# Binding the leucine loop of a DUF1871 protein

A leucine, set between an aspartate and a pair of glycines, marked the site on this DUF1871 domain-containing protein from Bacteroidota. Further leucines and several acidic side chains lay around it.

Target: MKNIIKGINQILAEWDPLDLGGDISSDEYQSYVPQIMKHIKNEKSLTYCLEQIFINNLETGYDRNNDEHKKKLAAVVEKIIKLQT

The starting design was a 93-residue helical minibinder: SMAAQLDYIRDKIQELKDKGYISPATFKSHGDALRDMMMLYNRILKLQKQIAEGTGGDPEDLKQQLQENQEQLEQMMDDLIQQLEQAEQENSQ

Here is the predicted structure of the unmutated complex.
């Protein structure tokens, strides 16, 4: 059975943008799940939501002009959208 | 350096969990603290870049923010390192 909330948390923990490490990361990004849930039906708004989290909340140094950063973010977006199928 | 101290903290939290020296509740609390420290460290790096590039506003205001954030991060790291090393000492008899 798909649990979308649990799936998003797992995707964020595996992504681990703060490099907290696997066991620590499993429970450190769940506060973002409600915000992400609001955008799971629209790829474009989800991408913007994750960029805002990266840039404004986590301060990760995400650069929207960096192709590698964009590709990694797009992979996260795709995984989240696929949870609905 | 701050980066080296953060790496030490991350690795020590994991080590003490694996050894059973800290409880699951303490592991969660230390993980939360590490997340906050990593976010603060990233903000420090951003402020340093803004000052060097002359962006982001009044440079004296940015330097004040930088100093405050550095002091805060140093205090957080010192406190957590002390807790981790105390837990290790108390359990490694």
């Amino acid at each position: 059975m798909k649990n979308i909330i649990k799936g998003i948390n797992q995707i964020l923990a595996e992504w681990d943008p703060l490099d907290l490490g696997g066991d620590i990361s499993s429970d450190e990004y769940q506060s973002y799940v409600p915000q992400i849930m609001k955008h799971i039906k629209n790829e474009k708004s989800l991408t913007y939501c994750l960029e805002q989290i990266f840039i404004n909340n986590l301060e990760t140094g995400y650069d929207r002009n960096n192709d590698e950063h964009k590709k990694k973010l797009a992979a996260v977006v795709e995984k989240i959208i696929k949870l609905q199928t | 350096s701050m980066a080296a101290q953060l790496d030490y903290i991350r690795d020590k939290i994991q080590e003490l969990k694996d050894k059973g020296y800290i409880s699951p509740a303490t592991f969660k609390s230390h993980g939360d603290a590490l997340r906050d420290m990593m976010m603060l460290y990233n903000r420090i790096l951003k402020l340093q870049k803004q000052i060097a590039e002359g962006t982001g506003g009044d440079p004296e205001d940015l330097k004040q923010q930088l100093q405050e954030n550095q002091e805060q991060l140093e205090q957080m790291m010192d406190d957590l390192i002390q807790q981790l090393e105390q837990a290790e000492q108390e359990n490694s008899q």

Nothing was measured: the structures were predicted, and each mutation's effect was inferred from the computed interface. Each trial mutated the baseline, the best binder so far.

## Helix 2 and the leucines

The first trial was L34D/N42D. Binder L34 packed on that loop leucine, target L20, while N42 hydrogen-bonded to the backbone of target L58 and E59. The pair appeared to impair predicted binding severely, and no reliable pose emerged. Adding carboxylates beside a leucine and a glutamate was probably costly, though either could have been responsible.

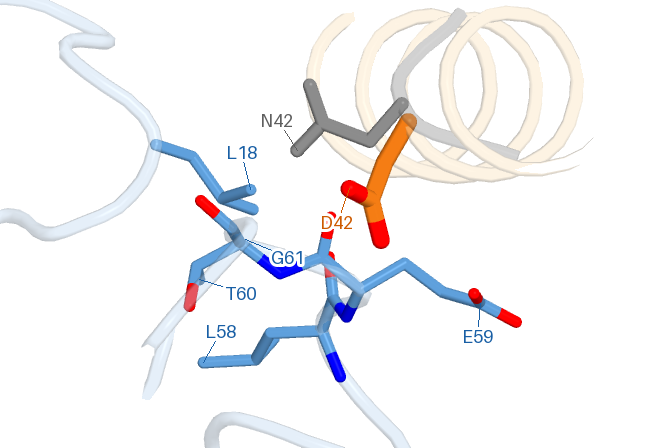
N42D near target L18, L58 and E59, overlaid on the earlier pose, with the old side chain gray, the new one orange and target residues blue. The close-ups each come from a single predicted structure, whose polar contacts are dashed; the text follows the consensus of the predictions, so the two can differ.

M38K/M39V replaced two methionines, the first lying against target L18 and L20, the second against L18 and L58. Against the baseline, predicted binding was stronger, and both mutations were kept. K38 still packed on L18 and now hydrogen-bonded to its backbone, while V39 retained both leucines. Backbone hydrogen bonds from binder R10, R35 and N42 were lost. Lysine may have suited the spot by pairing a greasy stem with a polar tip, but its share of the gain was not isolated.

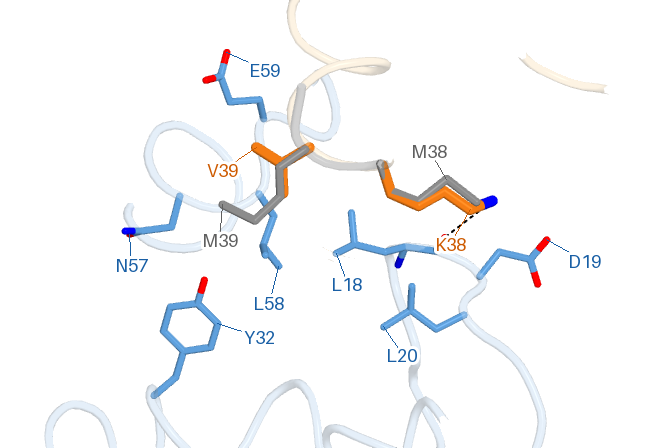
M38K and M39V beside target L18, L20 and L58.

Next came L34I/R35D. Both original residues touched target L20, and R35 also formed a salt bridge with E28. My guess from the prediction was that binding became far weaker. The model could not place this binder with confidence. Reversing the charge opposite E28 seemed the likelier culprit, although β-branched isoleucine might also have fitted poorly.

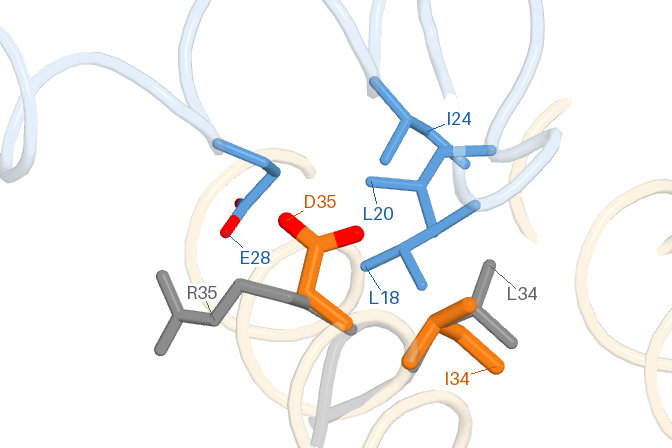
L34I and R35D, overlaid on the earlier pose, near target L20 and E28.

## Around D23, I24 and L58

Q14A/F27T changed the binder's Q14, which hydrogen-bonded to target D23, and F27, which covered D23 and I24. It appeared to impair modelled binding. A14 only grazed D23, and T27 made no consistent contact, so both were presumably too short.

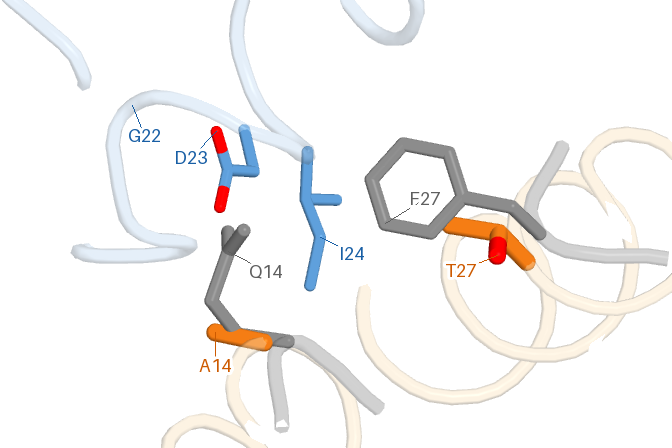
Q14A and F27T opposite target D23 and I24.

V39H altered the valine resting on target L18 and L58. Predicted binding was much weaker than the baseline's. The histidine hydrogen-bonded to E59 and the N57 backbone and still touched L58, but left L18. Since methionine and valine both reached the two leucines, I inferred that nonpolar packing mattered more here than added hydrogen bonds.

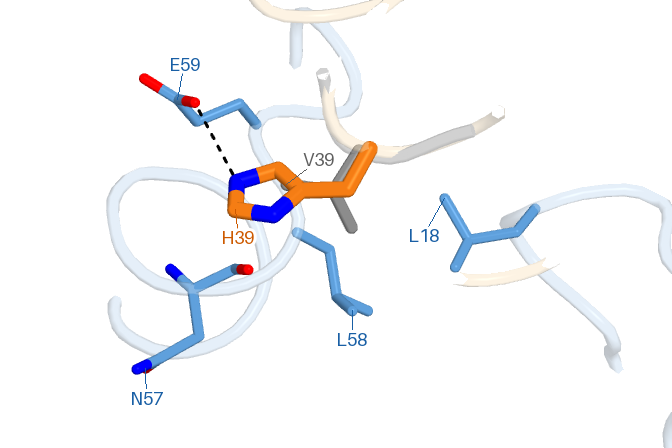
V39H among target L18, N57, L58 and E59.

F27M/K38I replaced the ring over target D23 and I24 and the lysine bonded to the L18 backbone. My reading of the model was that it weakened binding greatly. Both new residues packed on the same partners, and the backbone bonds from binder R10, R35 and N42 returned, but I38 could not make the lysine's hydrogen bond. The contacts alone did not explain so large a drop.

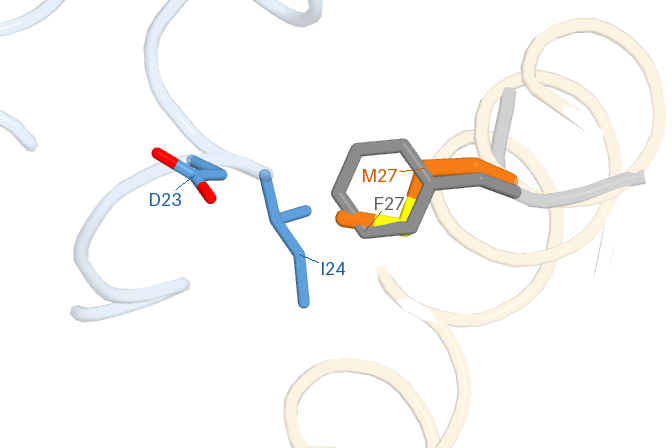
F27M against target D23 and I24.

Q14I/F27V put branched aliphatic residues in place of the glutamine bonded to target D23 and the phenylalanine on D23 and I24. It appeared to reduce predicted binding. I14 shifted to I24, V27 lost steady contact, and binder K38 gained a bond to the target's D19 backbone. As with Q14A/F27T, the likely cost was losing the hold on D23 from both positions.

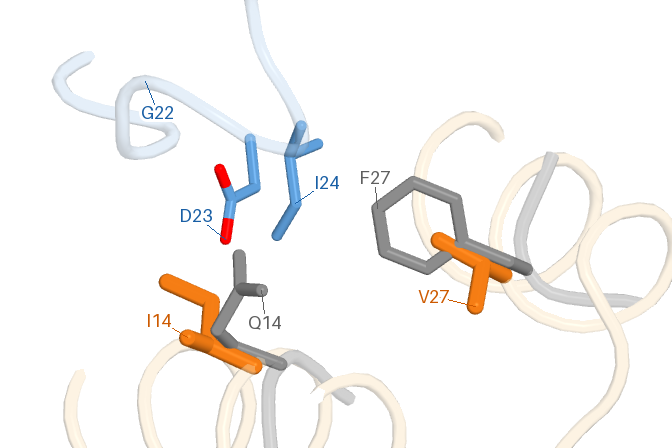
Q14I and F27V near target G22, D23 and I24.

## The acidic face

In Q14N/K28Y, the binder's partner for target D23 changed along with K28, which bonded to the D27 backbone and paired with E28. Relative to the baseline, computed binding was far weaker. N14 scarcely reached the target, and Y28 merely leaned on D27. Polar interactions had gone at both positions, and either loss could have mattered.

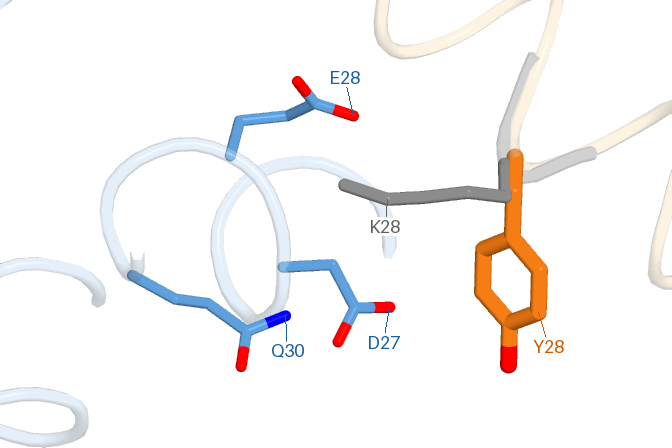
K28Y beside target D27, E28 and Q30.

R10Y/K28N changed R10, which paired with target D19 and packed on L20, together with the lysine at D27 and E28. I took the prediction to mean much weaker binding. No dependable pose remained, plausibly because two positive charges had been withdrawn from an acidic surface.

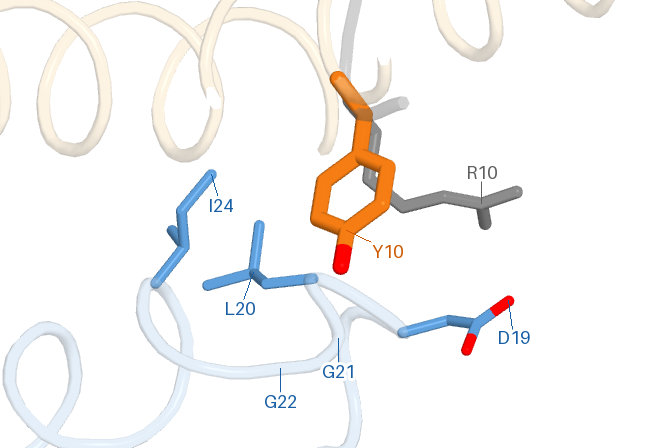
R10Y by the target loop containing D19 and L20.

D32E/K38E lengthened the binder's aspartate, whose backbone bonded to target E28, and reversed the charge of the lysine on L18. It appeared to damage modelled binding badly. E32 hardly met E28, while E38 packed on L18 and L20 without the backbone bond. A glutamate could not donate that bond and was probably unwelcome near target D19.

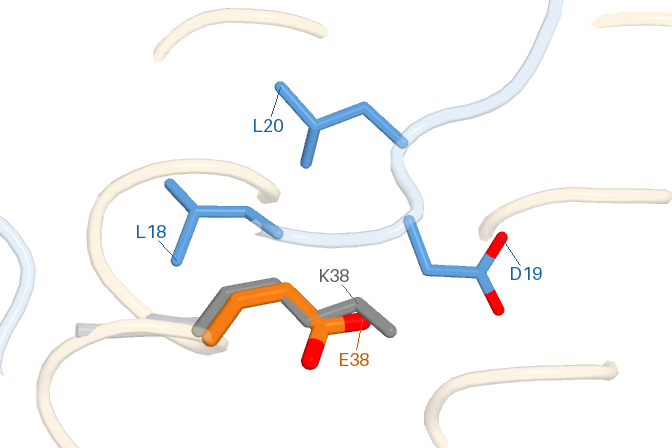
K38E next to target L18, D19 and L20.

K28Y/G31Y introduced tyrosines at the lysine contacting target D27 and E28 and at a glycine that only brushed I24 and E28. Compared with the baseline, predicted binding was far weaker, with no trustworthy pose. A ring at 31 may have had no room, but K28Y had also featured in an earlier steep decline.

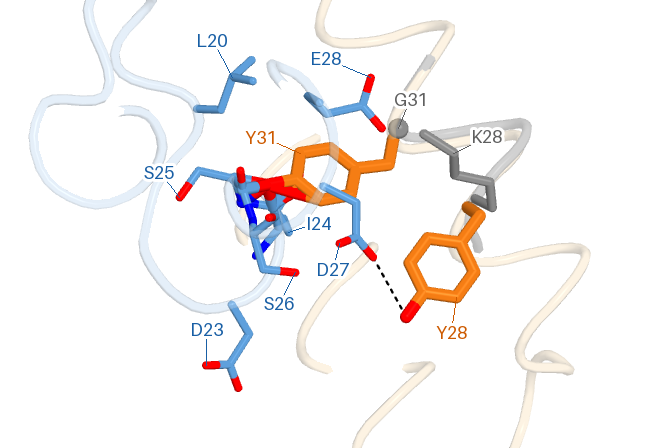
K28Y and G31Y facing target I24, D27 and E28.

## Opposite E28 and Y32

R35Y exchanged the arginine that packed on target L20 and formed a salt bridge with E28. My guess, going by the model, was that it strengthened binding, and it joined the baseline. The tyrosine packed on L18, E28 and L58 and hydrogen-bonded to target Y32. Bridging those leucines and anchoring its hydroxyl apparently outweighed the lost salt bridge and the loss of binder K28's bond to the D27 backbone.

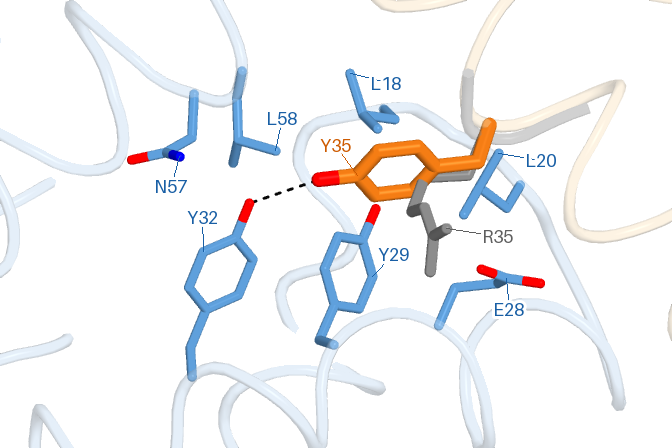
R35Y among target L18, E28, Y32 and L58.

D32H/D58S changed the aspartate whose charge sat near target E28, plus a binder loop residue with no steady target contact. It appeared to have essentially no effect on predicted binding and was not kept. H32 packed on E28 and added a hydrogen bond to it, but binder K28 lost its salt bridge there. S58 stayed clear of the target.

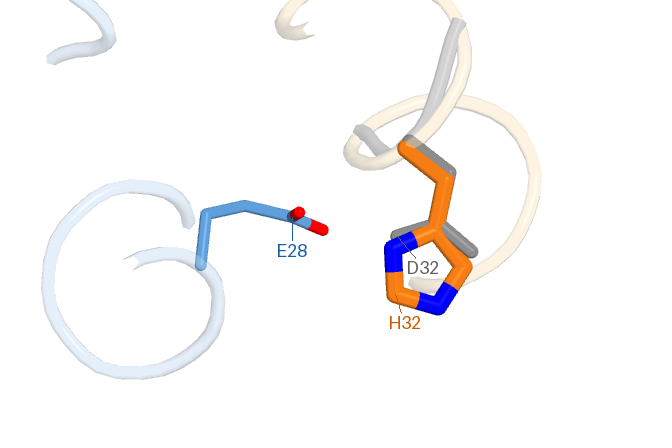
D32H, from the double mutant, beside target E28.

D32H was then tried alone, replacing the same aspartate by target E28. Against the baseline, computed binding was about equivalent, so D32 stayed. Again histidine gained a bond to E28 as K28 lost its own, suggesting that one interaction simply replaced another.

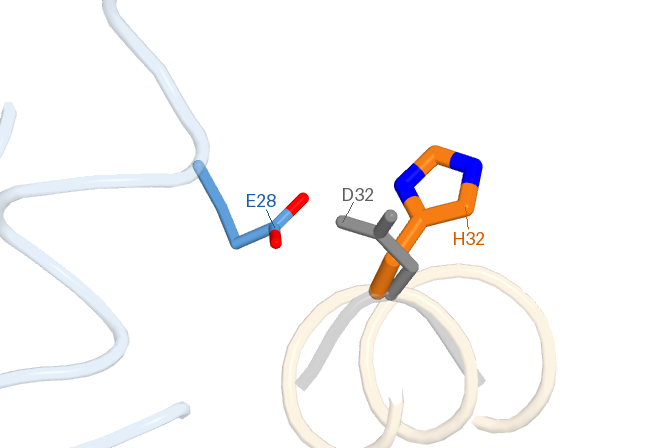
D32H alone, facing target E28.

## The two flanks, from D19 to E59

K17E/N42S altered the binder's K17, paired with target D23, and N42, which bonded to the L58 backbone and lay against E59. I read the prediction as a severe weakening. The binder had no convincing placement. E17 would have repelled D23, and serine may have been too short to reach L58.

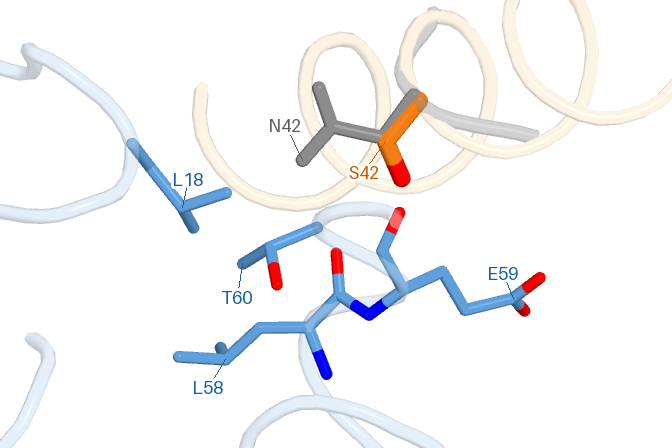
N42S, overlaid on the earlier pose, near target L58 and E59.

F27Y/N42I added a hydroxyl to the ring on target D23 and I24 and replaced the amide bonded to L58. It appeared to impair modelled binding heavily. Y27 gained a bond to the I24 backbone, while I42 touched E59 and T60 but lost the L58 bond. Binder I13 also left I24, and Q14 lost its bond to D23, hinting that helix 1 had been displaced.

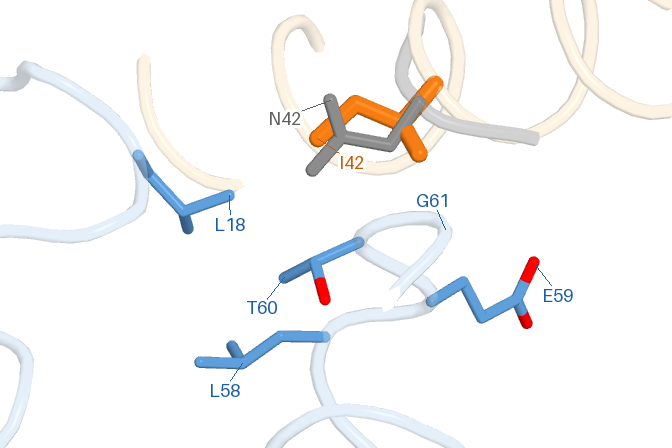
N42I by target L58, E59 and T60.

R10K/K38I changed the arginine on target D19 and L20 and the lysine on L18. Predicted binding was weaker than the baseline's. K10 preserved the arginine's contacts and added a bond to the D19 backbone, whereas I38 again lacked the bond to L18. That pointed toward position 38, though K38I was never tested alone.

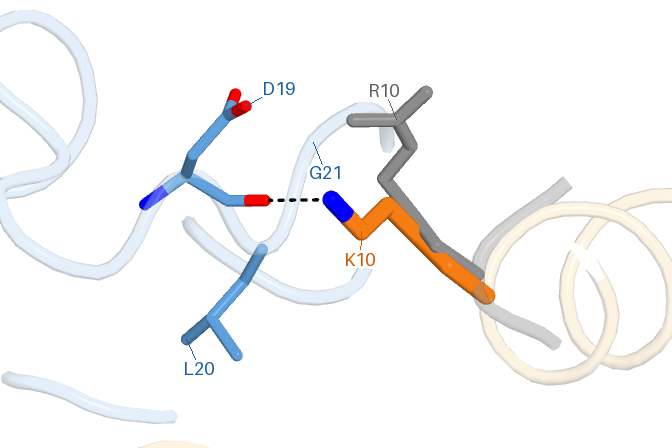
R10K against target D19, L20 and G21.

K46R/N69Y changed two binder residues without steady target contacts, although K46, on helix 2, had paired with target E59 in the starting design. My guess from the model was that binding strengthened, and both were carried forward. R46 formed a salt bridge with E59, while Y69, on helix 3, remained off the interface. The arginine's reach was the simplest explanation, but an indirect contribution from Y69 could not be excluded.

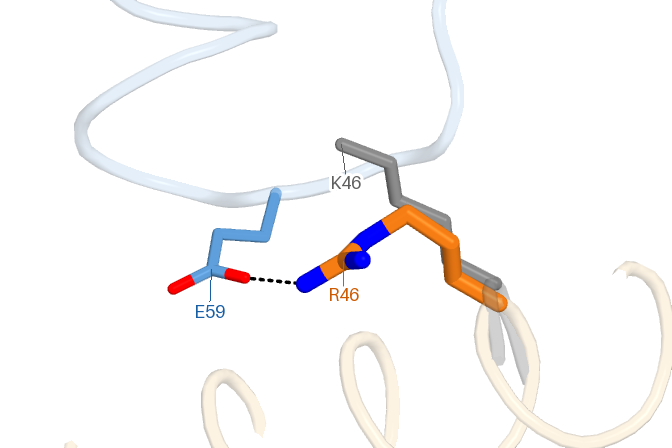
K46R beside target E59.

D18E/Y35H changed the binder's aspartate near target D23 and the tyrosine spanning L18, E28, L58 and Y32. It appeared to impair predicted binding. E18 had no steady contact. H35 kept L18 and bonded to the E28 backbone but lost L58 and Y32, probably because the smaller ring could not span them.

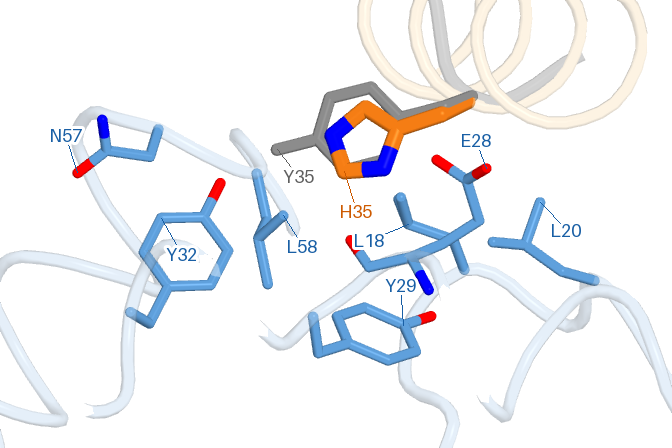
Y35H among target L18, E28, Y32 and L58.

## What the target wanted

The best design carried R35Y/M38K/M39V/K46R/N69Y. It had a confidently modelled interface and was predicted to bind far better than the start.

Final sequence: SMAAQLDYIRDKIQELKDKGYISPATFKSHGDALYDMKVLYNRILRLQKQIAEGTGGDPEDLKQQLQEYQEQLEQMMDDLIQQLEQAEQENSQ

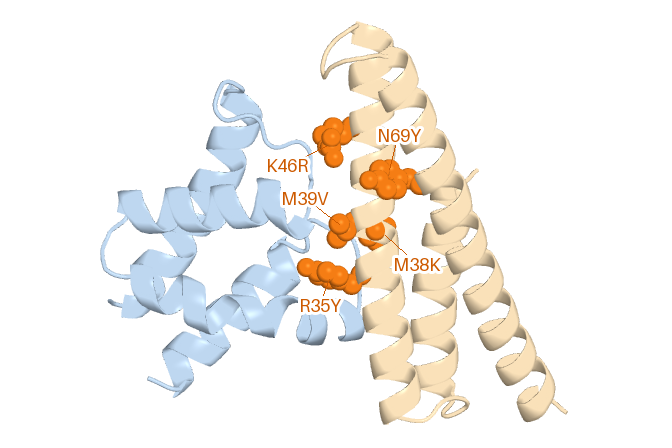
The final complex, with the target pale blue, the binder pale orange and side chains differing from the start as orange spheres.

The predictions favored a nonpolar center on binder helix 2: L34 on target L20, a small hydrophobic residue at 39 on L18 and L58, and tyrosine at 35, covering those two leucines and bonding to Y32. Hydrogen-bond donors at binder 38 and 42, lysine and asparagine, met the target's backbone at L18 and L58, while F27 and I13 covered I24.

Around that center they favored positive charges facing the target's acids: R10 at D19, K17 at D23 with Q14 alongside, K28 at D27, and R43 and R46 at E59. Binder position 32 tolerated histidine without benefit.

They disfavored histidine at 39 and, on the evidence of paired mutations only, new acids at 17, 34, 35, 38 or 42, small residues at 14 and 27, isoleucine at 38, bulk at 31 and loss of K28. Extra hydrogen bonds did not rescue variants that gave up packing on the target's leucines.